Designing a minibinder against NapD

The site on the chaperone NapD, from Pseudomonadota, mixes oily, polar and charged side chains across a set of strands and loops. A binder has to displace water from this surface while finding new partners for the polar groups it buries. All structures and outcomes here are computed predictions, and none has been tested in the laboratory.

Target sequence: MRIASLVVRAKPEHFAELNETLGEIPGVEVHGASAENGRMVLCIEDGEGYSITDSILAVSLAEHVLGATLAYEYTDEGLELLEA

Starting binder sequence: LHELRRFMKNAVREFIRNGGPEGFFQLSKDVMAVVTERGGRVVHNVIIKSPEEVTERTIRFMRNMGFQLAARTDEVVSFLMVSDSAEEILRRL

Predicted complex (target, then binder):
């Protein structure tokens, strides 16, 4: 079981559409948004029939998404440190 | 760091007052917190989108408060605290 959280950058005028379209990506759930800062926060879970990595990529490539930043990744074995 | 501590504490207070299961809170354009309830646990995720402004002192401060470093990249520094209850997180802060 793997869970990842992403911070998505987008124009606020597209948030309603993105809330719907990002939520259709396998395993993706939108948790909140800030119109003032042009950011949405979502979570992606591991699941059957898809790869969490593919869903993360799909979010990054979605129309109107200006960028996506991985905030954390958590597994059954604990928190995984993300380093670049 | 006093302002950040107050923010993290207030985020948990708001999460508790609203009854969850999720809350999104913002201190500034680059400093955010997401508090969620998932699988019987509460996750307090502090996200700093300005990694160049995060010092080792900040990391030690966050660790002393009970957070684990979750990400340290050129785009973000992120911290995570996980507990069985939001009230326990609030008591630590």
């Amino acid at each position: 079981m793997r869970i990842a959280s992403l911070v998505v950058r987008a124009k606020p005028e597209h948030f309603a559409e993105l809330n719907e379209t990002l939520g259709e990506i396998p395993g993706v759930e939108v948790h909140g948004a800030s119109a003032e800062n042009g950011r949405m926060v979502l979570c992606i879970e591991d699941g059957e029939g898809y790869s969490i990595t593919d869903s993360i990529l799909a979010v990054s490539l979605a129309e109107h998404v200006l960028g996506a930043t991985l905030a954390y990744e958590y597994t059954d074995e604990g928190l995984e440190l993300l380093e670049a | 760091l006093h302002e950040l501590r107050r923010f993290m504490k207030n985020a948990v207070r708001e999460f508790i007052r609203n009854g969850g299961p999720e809350g999104f809170f913002q201190l500034s354009k680059d400093v955010m917190a997401v508090v969620t309830e998932r699988g019987g646990r509460v996750v307090h995720n502090v996200i700093i989108k300005s990694p160049e402004e995060v010092t080792e002192r900040t990391i030690r401060f966050m660790r002393n408060m009970g957070f684990q470093l979750a990400a340290r990249t050129d785009e973000v520094v992120s911290f995570l605290m996980v507990s069985d209850s939001a009230e326990e997180i609030l008591r630590r802060l």

Every edit is in the binder. Each variant is made from and compared with the parent, the best design up to that point.

1. The starting design has no reliably placed complex, so its contacts are unknown. What does changing serine 78 to alanine, in the fifth strand, do? Predicted binding is reduced. The edit removes a hydroxyl, but the variant's placement is also uncertain, so no particular contact can be blamed.

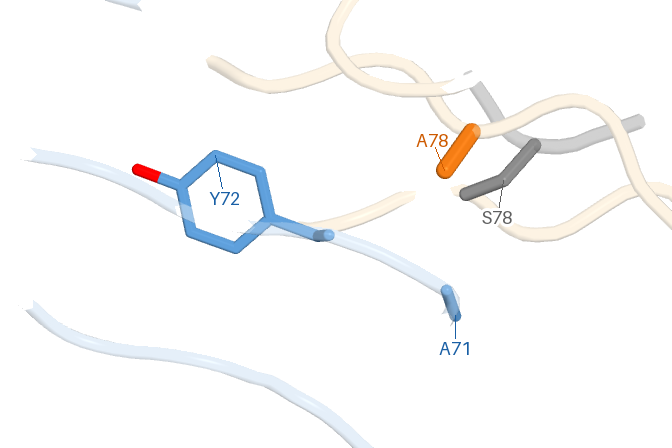
Serine 78 to alanine, with the old side chain in gray, the new one in orange, and target Ala71 and Tyr72 in blue. Throughout, dashed lines are the polar contacts of just the one model drawn; some don't hold up in repeat predictions, and the text doesn't count them.

2. How does alanine 70 to glycine, in the fourth strand, fare? It reduces predicted binding, and the complex remains poorly defined. Glycine may loosen the strand, though no contacts are available to support that inference.

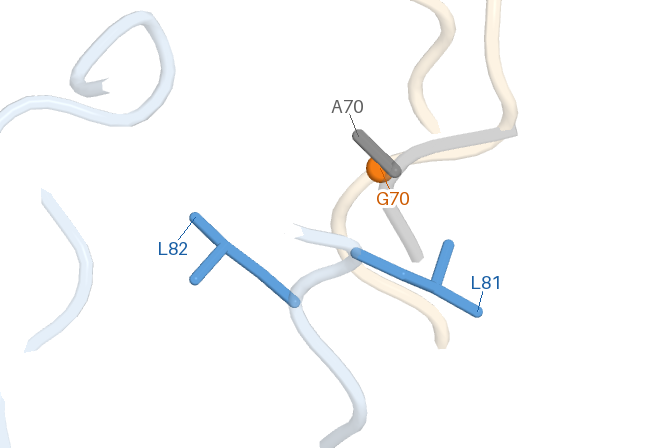
Alanine 70 to glycine near target Leu81 and Leu82, with the old binder laid onto the new pose.

3. What about the next position on that strand, alanine 71 to threonine? Predicted binding is reduced. Threonine generally suits strands, and without a dependable model of either complex the result goes unexplained.

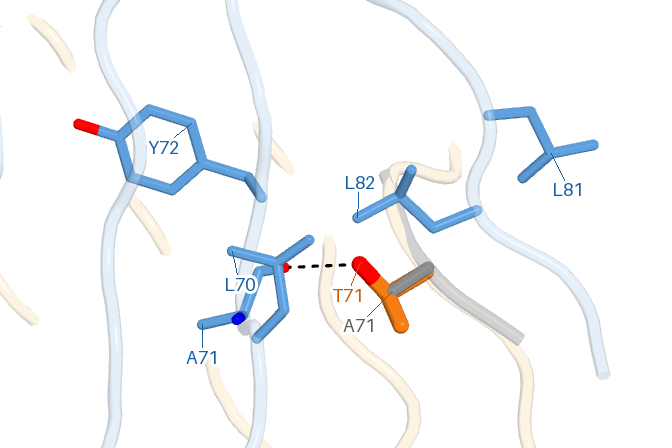
Binder alanine 71 to threonine, with target Leu70, Ala71, Tyr72, Leu81 and Leu82.

4. What follows from arginine 41 to valine, which puts a short oily side chain in place of a long charged one on the third strand? The result is reduced predicted binding. The binder still has no settled position from which to read a cause.

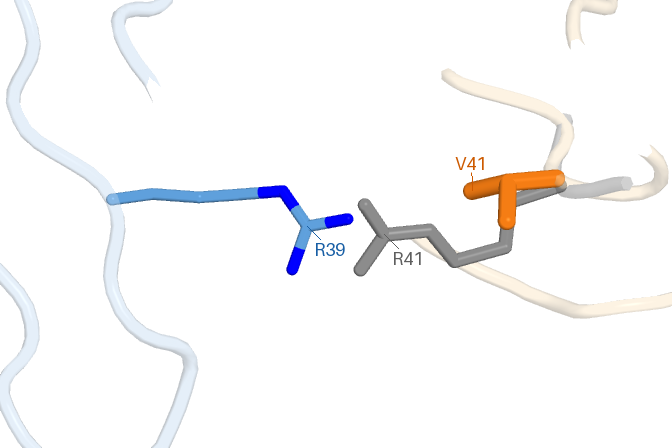
Arginine 41 to valine near target Arg39, with the old binder laid onto the new pose.

5. What happens when glutamine 26 to threonine, in the first strand, is paired with glutamine 68 to valine, in the fourth? Together they reduce predicted binding. Docking remains uncertain, and the two effects cannot be separated.

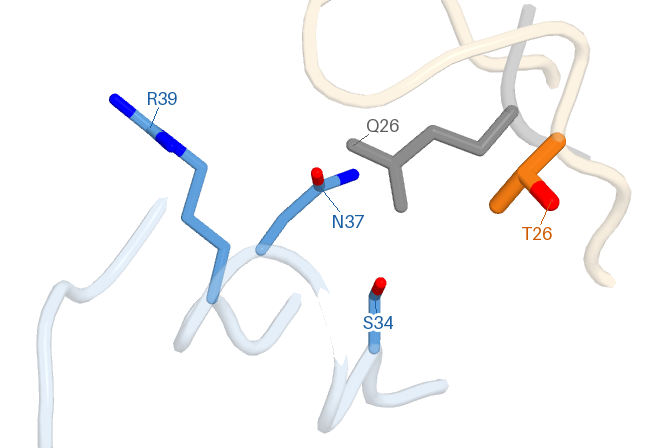
Glutamine 26 to threonine, with target Ser34, Asn37 and Arg39.

6. How does glutamine 26 to glutamate, similar in shape but negatively charged, compare with the starting design? Predicted binding is improved, and this variant becomes the parent. The complex is now well defined: binder Glu26 forms a salt bridge with target Arg39, hydrogen bonds to target Ser34 and Asn37, and rests against the latter. The charge pairing probably helps fix the binder's position.

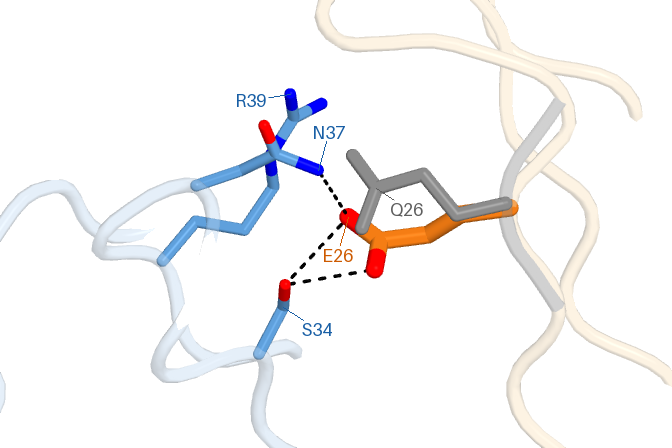
Glutamine 26 to glutamate, with target Ser34, Asn37 and Arg39.

7. In this parent, binder Ser78 sits against target Ala71 and hydrogen bonds to its backbone. What does serine 78 to methionine do? Predicted binding is greatly reduced, and the binder can no longer be placed reliably. Methionine lacks the hydroxyl and may be too long for the space.

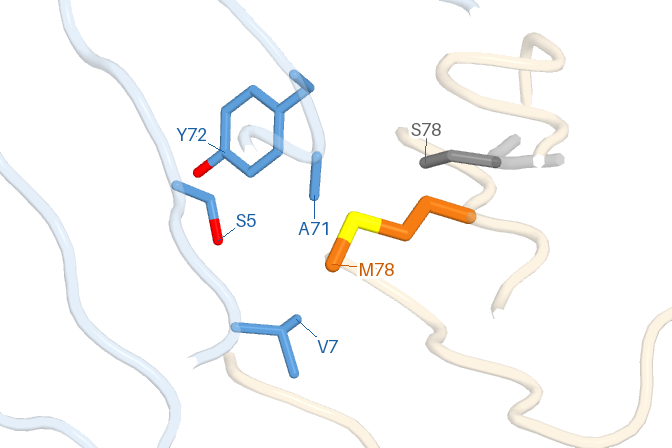
Serine 78 to methionine, with target Ser5, Val7, Ala71 and Tyr72.

8. How does serine 78 to alanine fare now that the serine has a partner in target Ala71? It sharply reduces predicted binding, and the defined complex is lost. Alanine adds no bulk, so the missing hydrogen bond is the likelier cause.

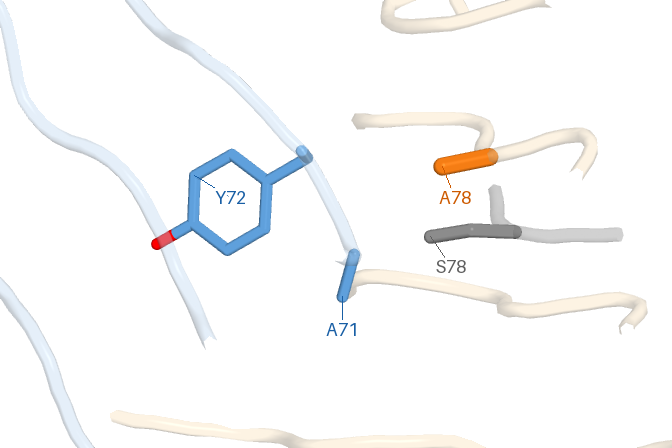
Serine 78 to alanine, with target Ala71 and Tyr72.

9. Binder Ala70 touches target Leu79 and shares a backbone hydrogen bond with target Leu82. What comes of alanine 70 to isoleucine? Predicted binding is much reduced, with no dependable docking. A larger, branched side chain may hold the two backbones too far apart to pair.

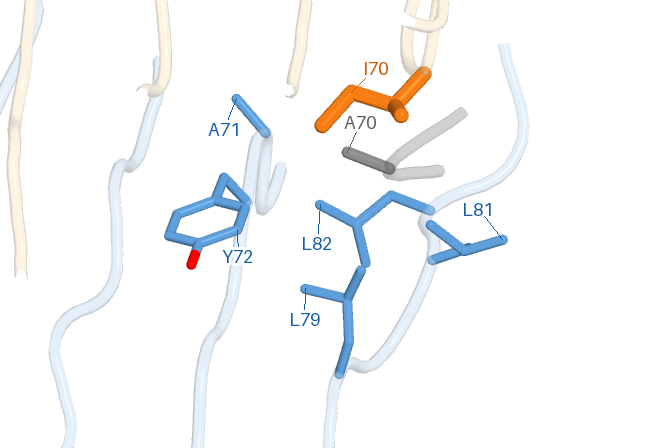
Alanine 70 to isoleucine, with target Ala71, Tyr72, Leu79, Leu81 and Leu82.

10. Binder Glu22, in a loop, touches target His31, while binder Arg38, in the second strand, touches target Ile3 and forms salt bridges with target Glu29 and Glu45. What do glutamate 22 to proline and arginine 38 to lysine do together? They improve predicted binding, and both are carried forward. Each new residue keeps the old contacts. Binder Lys38 also reaches target Cys43, and binder Val43 now meets target Tyr72. Proline may stiffen the loop and lysine may fit more closely, but neither edit can be credited alone.

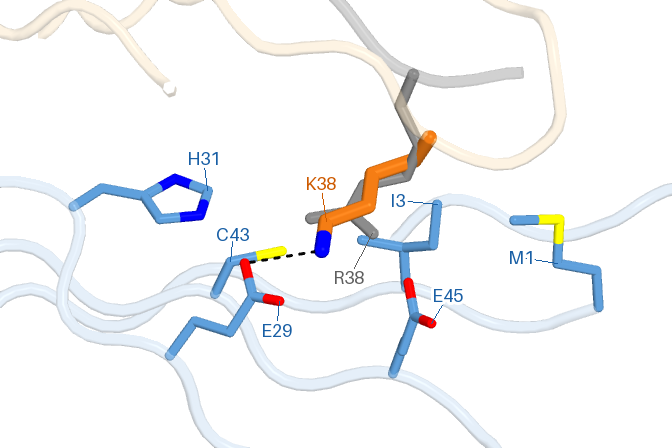
Arginine 38 to lysine, with target Ile3, Glu29, His31, Cys43 and Glu45.

11. Binder Phe24, in the first strand, covers target Gly32, Ala33, Ser34 and Val41. What is the effect of phenylalanine 24 to glutamine? Predicted binding is greatly reduced. The glutamine still touches target Gly32 and Ala33 and hydrogen bonds to the latter's backbone, but loses the other contacts. The new bond apparently cannot replace the ring's broad nonpolar coverage.

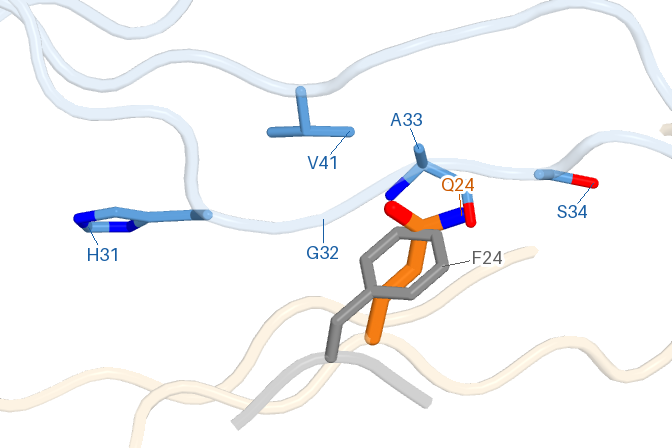
Phenylalanine 24 to glutamine, with target His31, Gly32, Ala33, Ser34 and Val41.

12. Binder Asp30, in a loop, has no lasting contact with the target, whereas binder Leu80, in the fifth strand, lies against target Tyr72, Tyr74 and Leu79. How do aspartate 30 to glutamate and leucine 80 to tyrosine fare? The pair strongly reduces predicted binding and leaves the placement uncertain. Crowding by tyrosine is plausible, but that edit is not isolated.

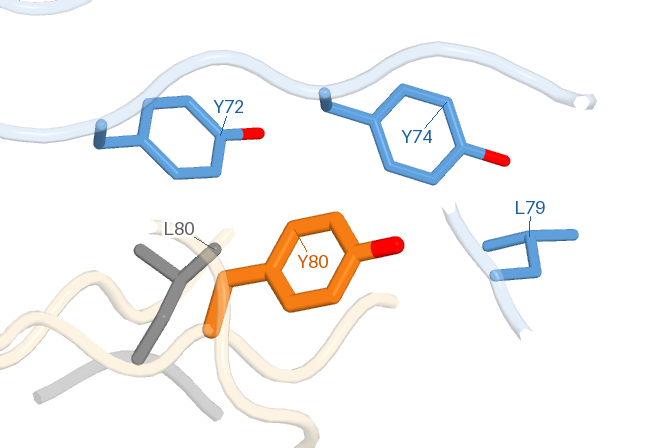
Leucine 80 to tyrosine, with target Tyr72, Tyr74 and Leu79.

13. What does serine 78 to isoleucine do, putting a strand-favoring residue where the serine bonds to the backbone of target Ala71? Predicted binding is reduced by a wide margin, and no reliable complex emerges. Alanine, methionine and isoleucine differ in shape but all lack the hydroxyl, which suggests a shared cause.

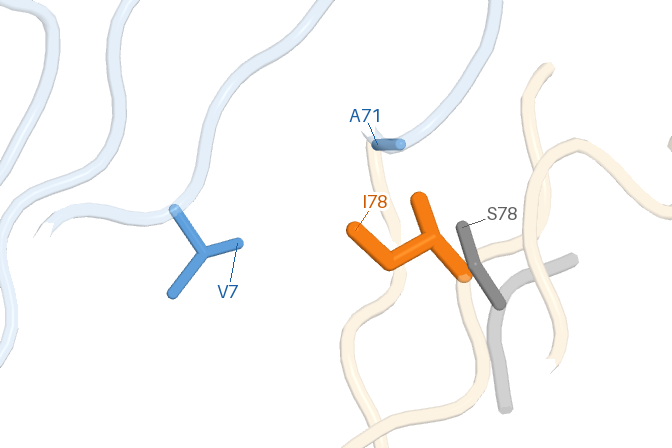
Serine 78 to isoleucine, with target Val7 and Ala71.

14. Binder Phe24 covers the patch around target Ala33 and Val41, and binder Gln68 touches target Leu79. What results from phenylalanine 24 to asparagine with glutamine 68 to phenylalanine? Predicted binding is much reduced, and the binder's position becomes unclear. Variant 11 suggests that losing the ring at position 24 could be enough, though the other edit may contribute.

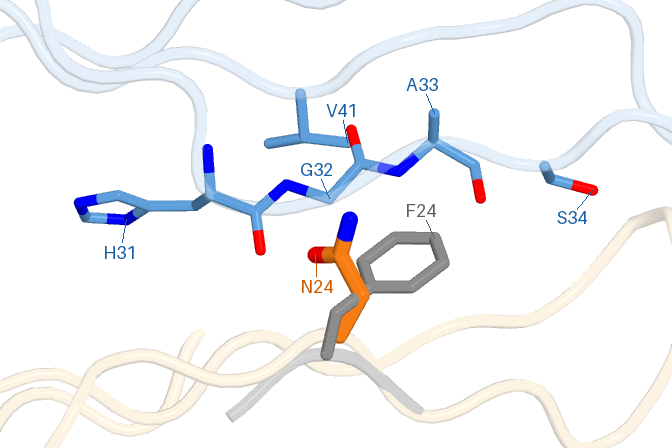
Phenylalanine 24 to asparagine, laid onto the parent's pose, with target His31, Gly32, Ala33, Ser34 and Val41.

15. Binder Ala70 now touches target Tyr72 and Leu79 while pairing with the backbone of target Leu82. What happens with alanine 70 to tryptophan? This greatly reduces predicted binding and leaves no trustworthy complex. As with isoleucine, there is probably too little room.

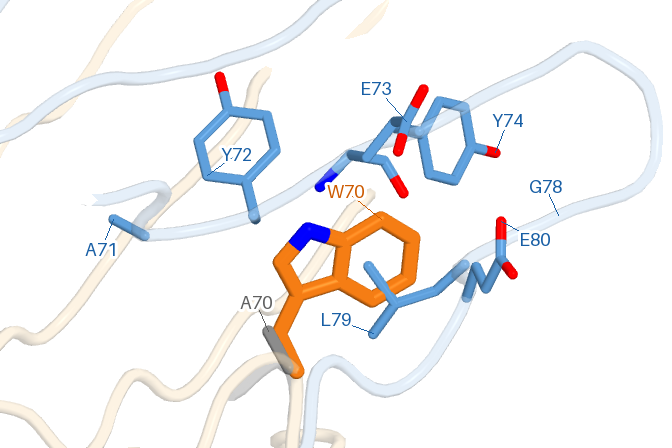
Alanine 70 to tryptophan, laid onto the parent's pose, with target residues including Tyr72, Tyr74 and Leu79.

16. Binder Ala70 and Leu80 both contact target Tyr72 and Leu79. How does alanine 70 to lysine combine with leucine 80 to tyrosine? Predicted binding is sharply reduced, and docking is uncertain. Both edits bring bulk and polarity to the same largely nonpolar patch, so either or both could be responsible.

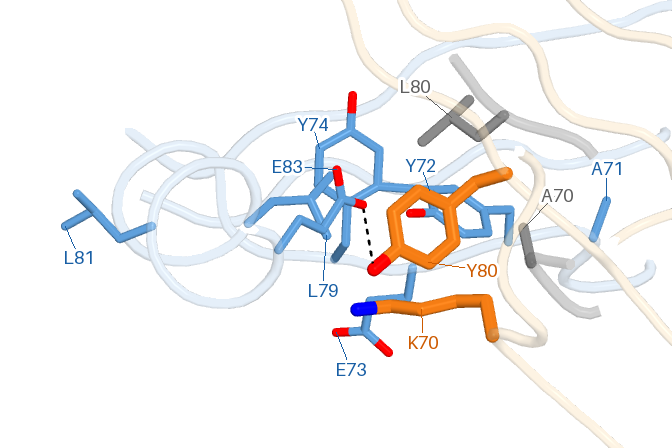
Alanine 70 to lysine and leucine 80 to tyrosine, with target residues including Tyr72, Tyr74, Leu79 and Leu81.

17. Binder Val43, in the third strand, touches target Tyr72. What does valine 43 to phenylalanine do? Predicted binding is improved, making this the new parent. The ring contacts target Ile3 and Tyr74 as well as Tyr72, probably filling space that valine leaves open. Elsewhere, the salt bridge from binder Glu26 to target Arg39, seen in variant 6, appears again.

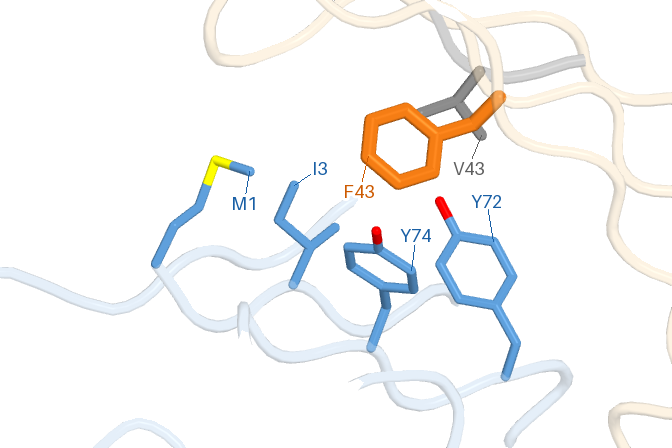
Valine 43 to phenylalanine, with target Met1, Ile3, Tyr72 and Tyr74.

18. Binder Gln68 rests against target Leu79. What follows from glutamine 68 to glutamate? Predicted binding is essentially unchanged, and the parent is retained. The glutamate only grazes that leucine, which suggests that this contact contributes little.

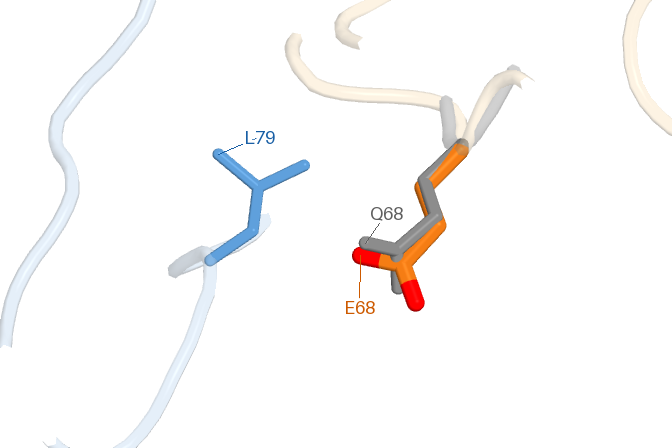
Glutamine 68 to glutamate, with target Leu79.

19. Binder Lys49, in a loop, hydrogen bonds to target Thr69. How does lysine 49 to phenylalanine fare? It improves predicted binding and is kept. The hydrogen bond is gone, and the ring lies against target Val7 and Arg39. Binder Glu26 and Met32 lose their contacts with target Arg39, including the salt bridge, and binder Val76 parts from target Thr69. Nonpolar burial, perhaps with attraction between ring and arginine, seems to outweigh these losses.

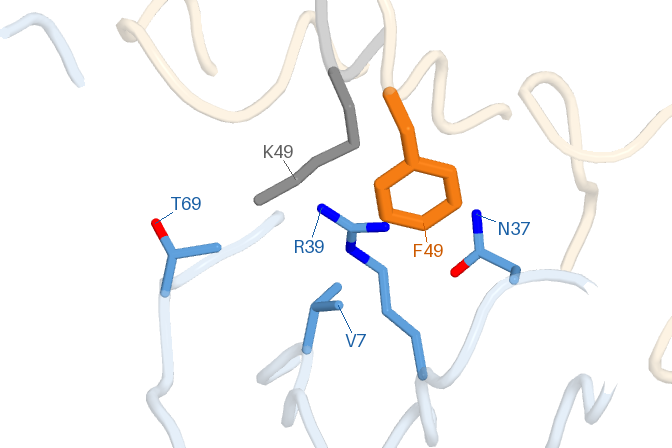
Lysine 49 to phenylalanine, with target Val7, Asn37, Arg39 and Thr69.

Variant 19 is the best design overall, carrying Pro22, Glu26, Lys38, Phe43 and Phe49. Its interface is confidently modelled, and predicted binding is greatly improved over the start.

Final binder sequence: LHELRRFMKNAVREFIRNGGPPGFFELSKDVMAVVTEKGGRVFHNVIIFSPEEVTERTIRFMRNMGFQLAARTDEVVSFLMVSDSAEEILRRL

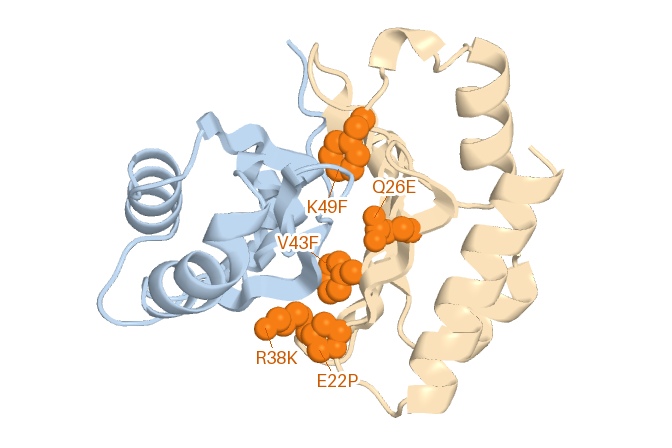
The whole final complex, with the target in pale blue, the binder in pale orange, and side chains that differ from the start as orange spheres.

Against NapD, the predictions favor aromatic rings at three binder positions: Phe24 over target Gly32 to Ser34 and Val41, Phe43 against target Ile3, Tyr72 and Tyr74, and Phe49 against target Val7 and Arg39. They also favor well-placed polar groups. Binder Ser78 offers a small hydroxyl to the backbone of target Ala71, and binder Glu26 hydrogen bonds to target Ser34, although its salt bridge does not persist. A positive charge at binder position 38 meets target Glu29 and Glu45, with lysine tested only alongside binder Pro22.

Near target Leu79 and Leu82, the predictions favor alanine at binder position 70, where the backbones pair, and, less certainly, leucine at binder position 80. The binder edits to avoid are removing the hydroxyl at 78, replacing the ring at 24 with a polar amide, and putting glycine or a bulky residue at 70. Tyrosine at 80 is suspect too, though it is only tried in combination.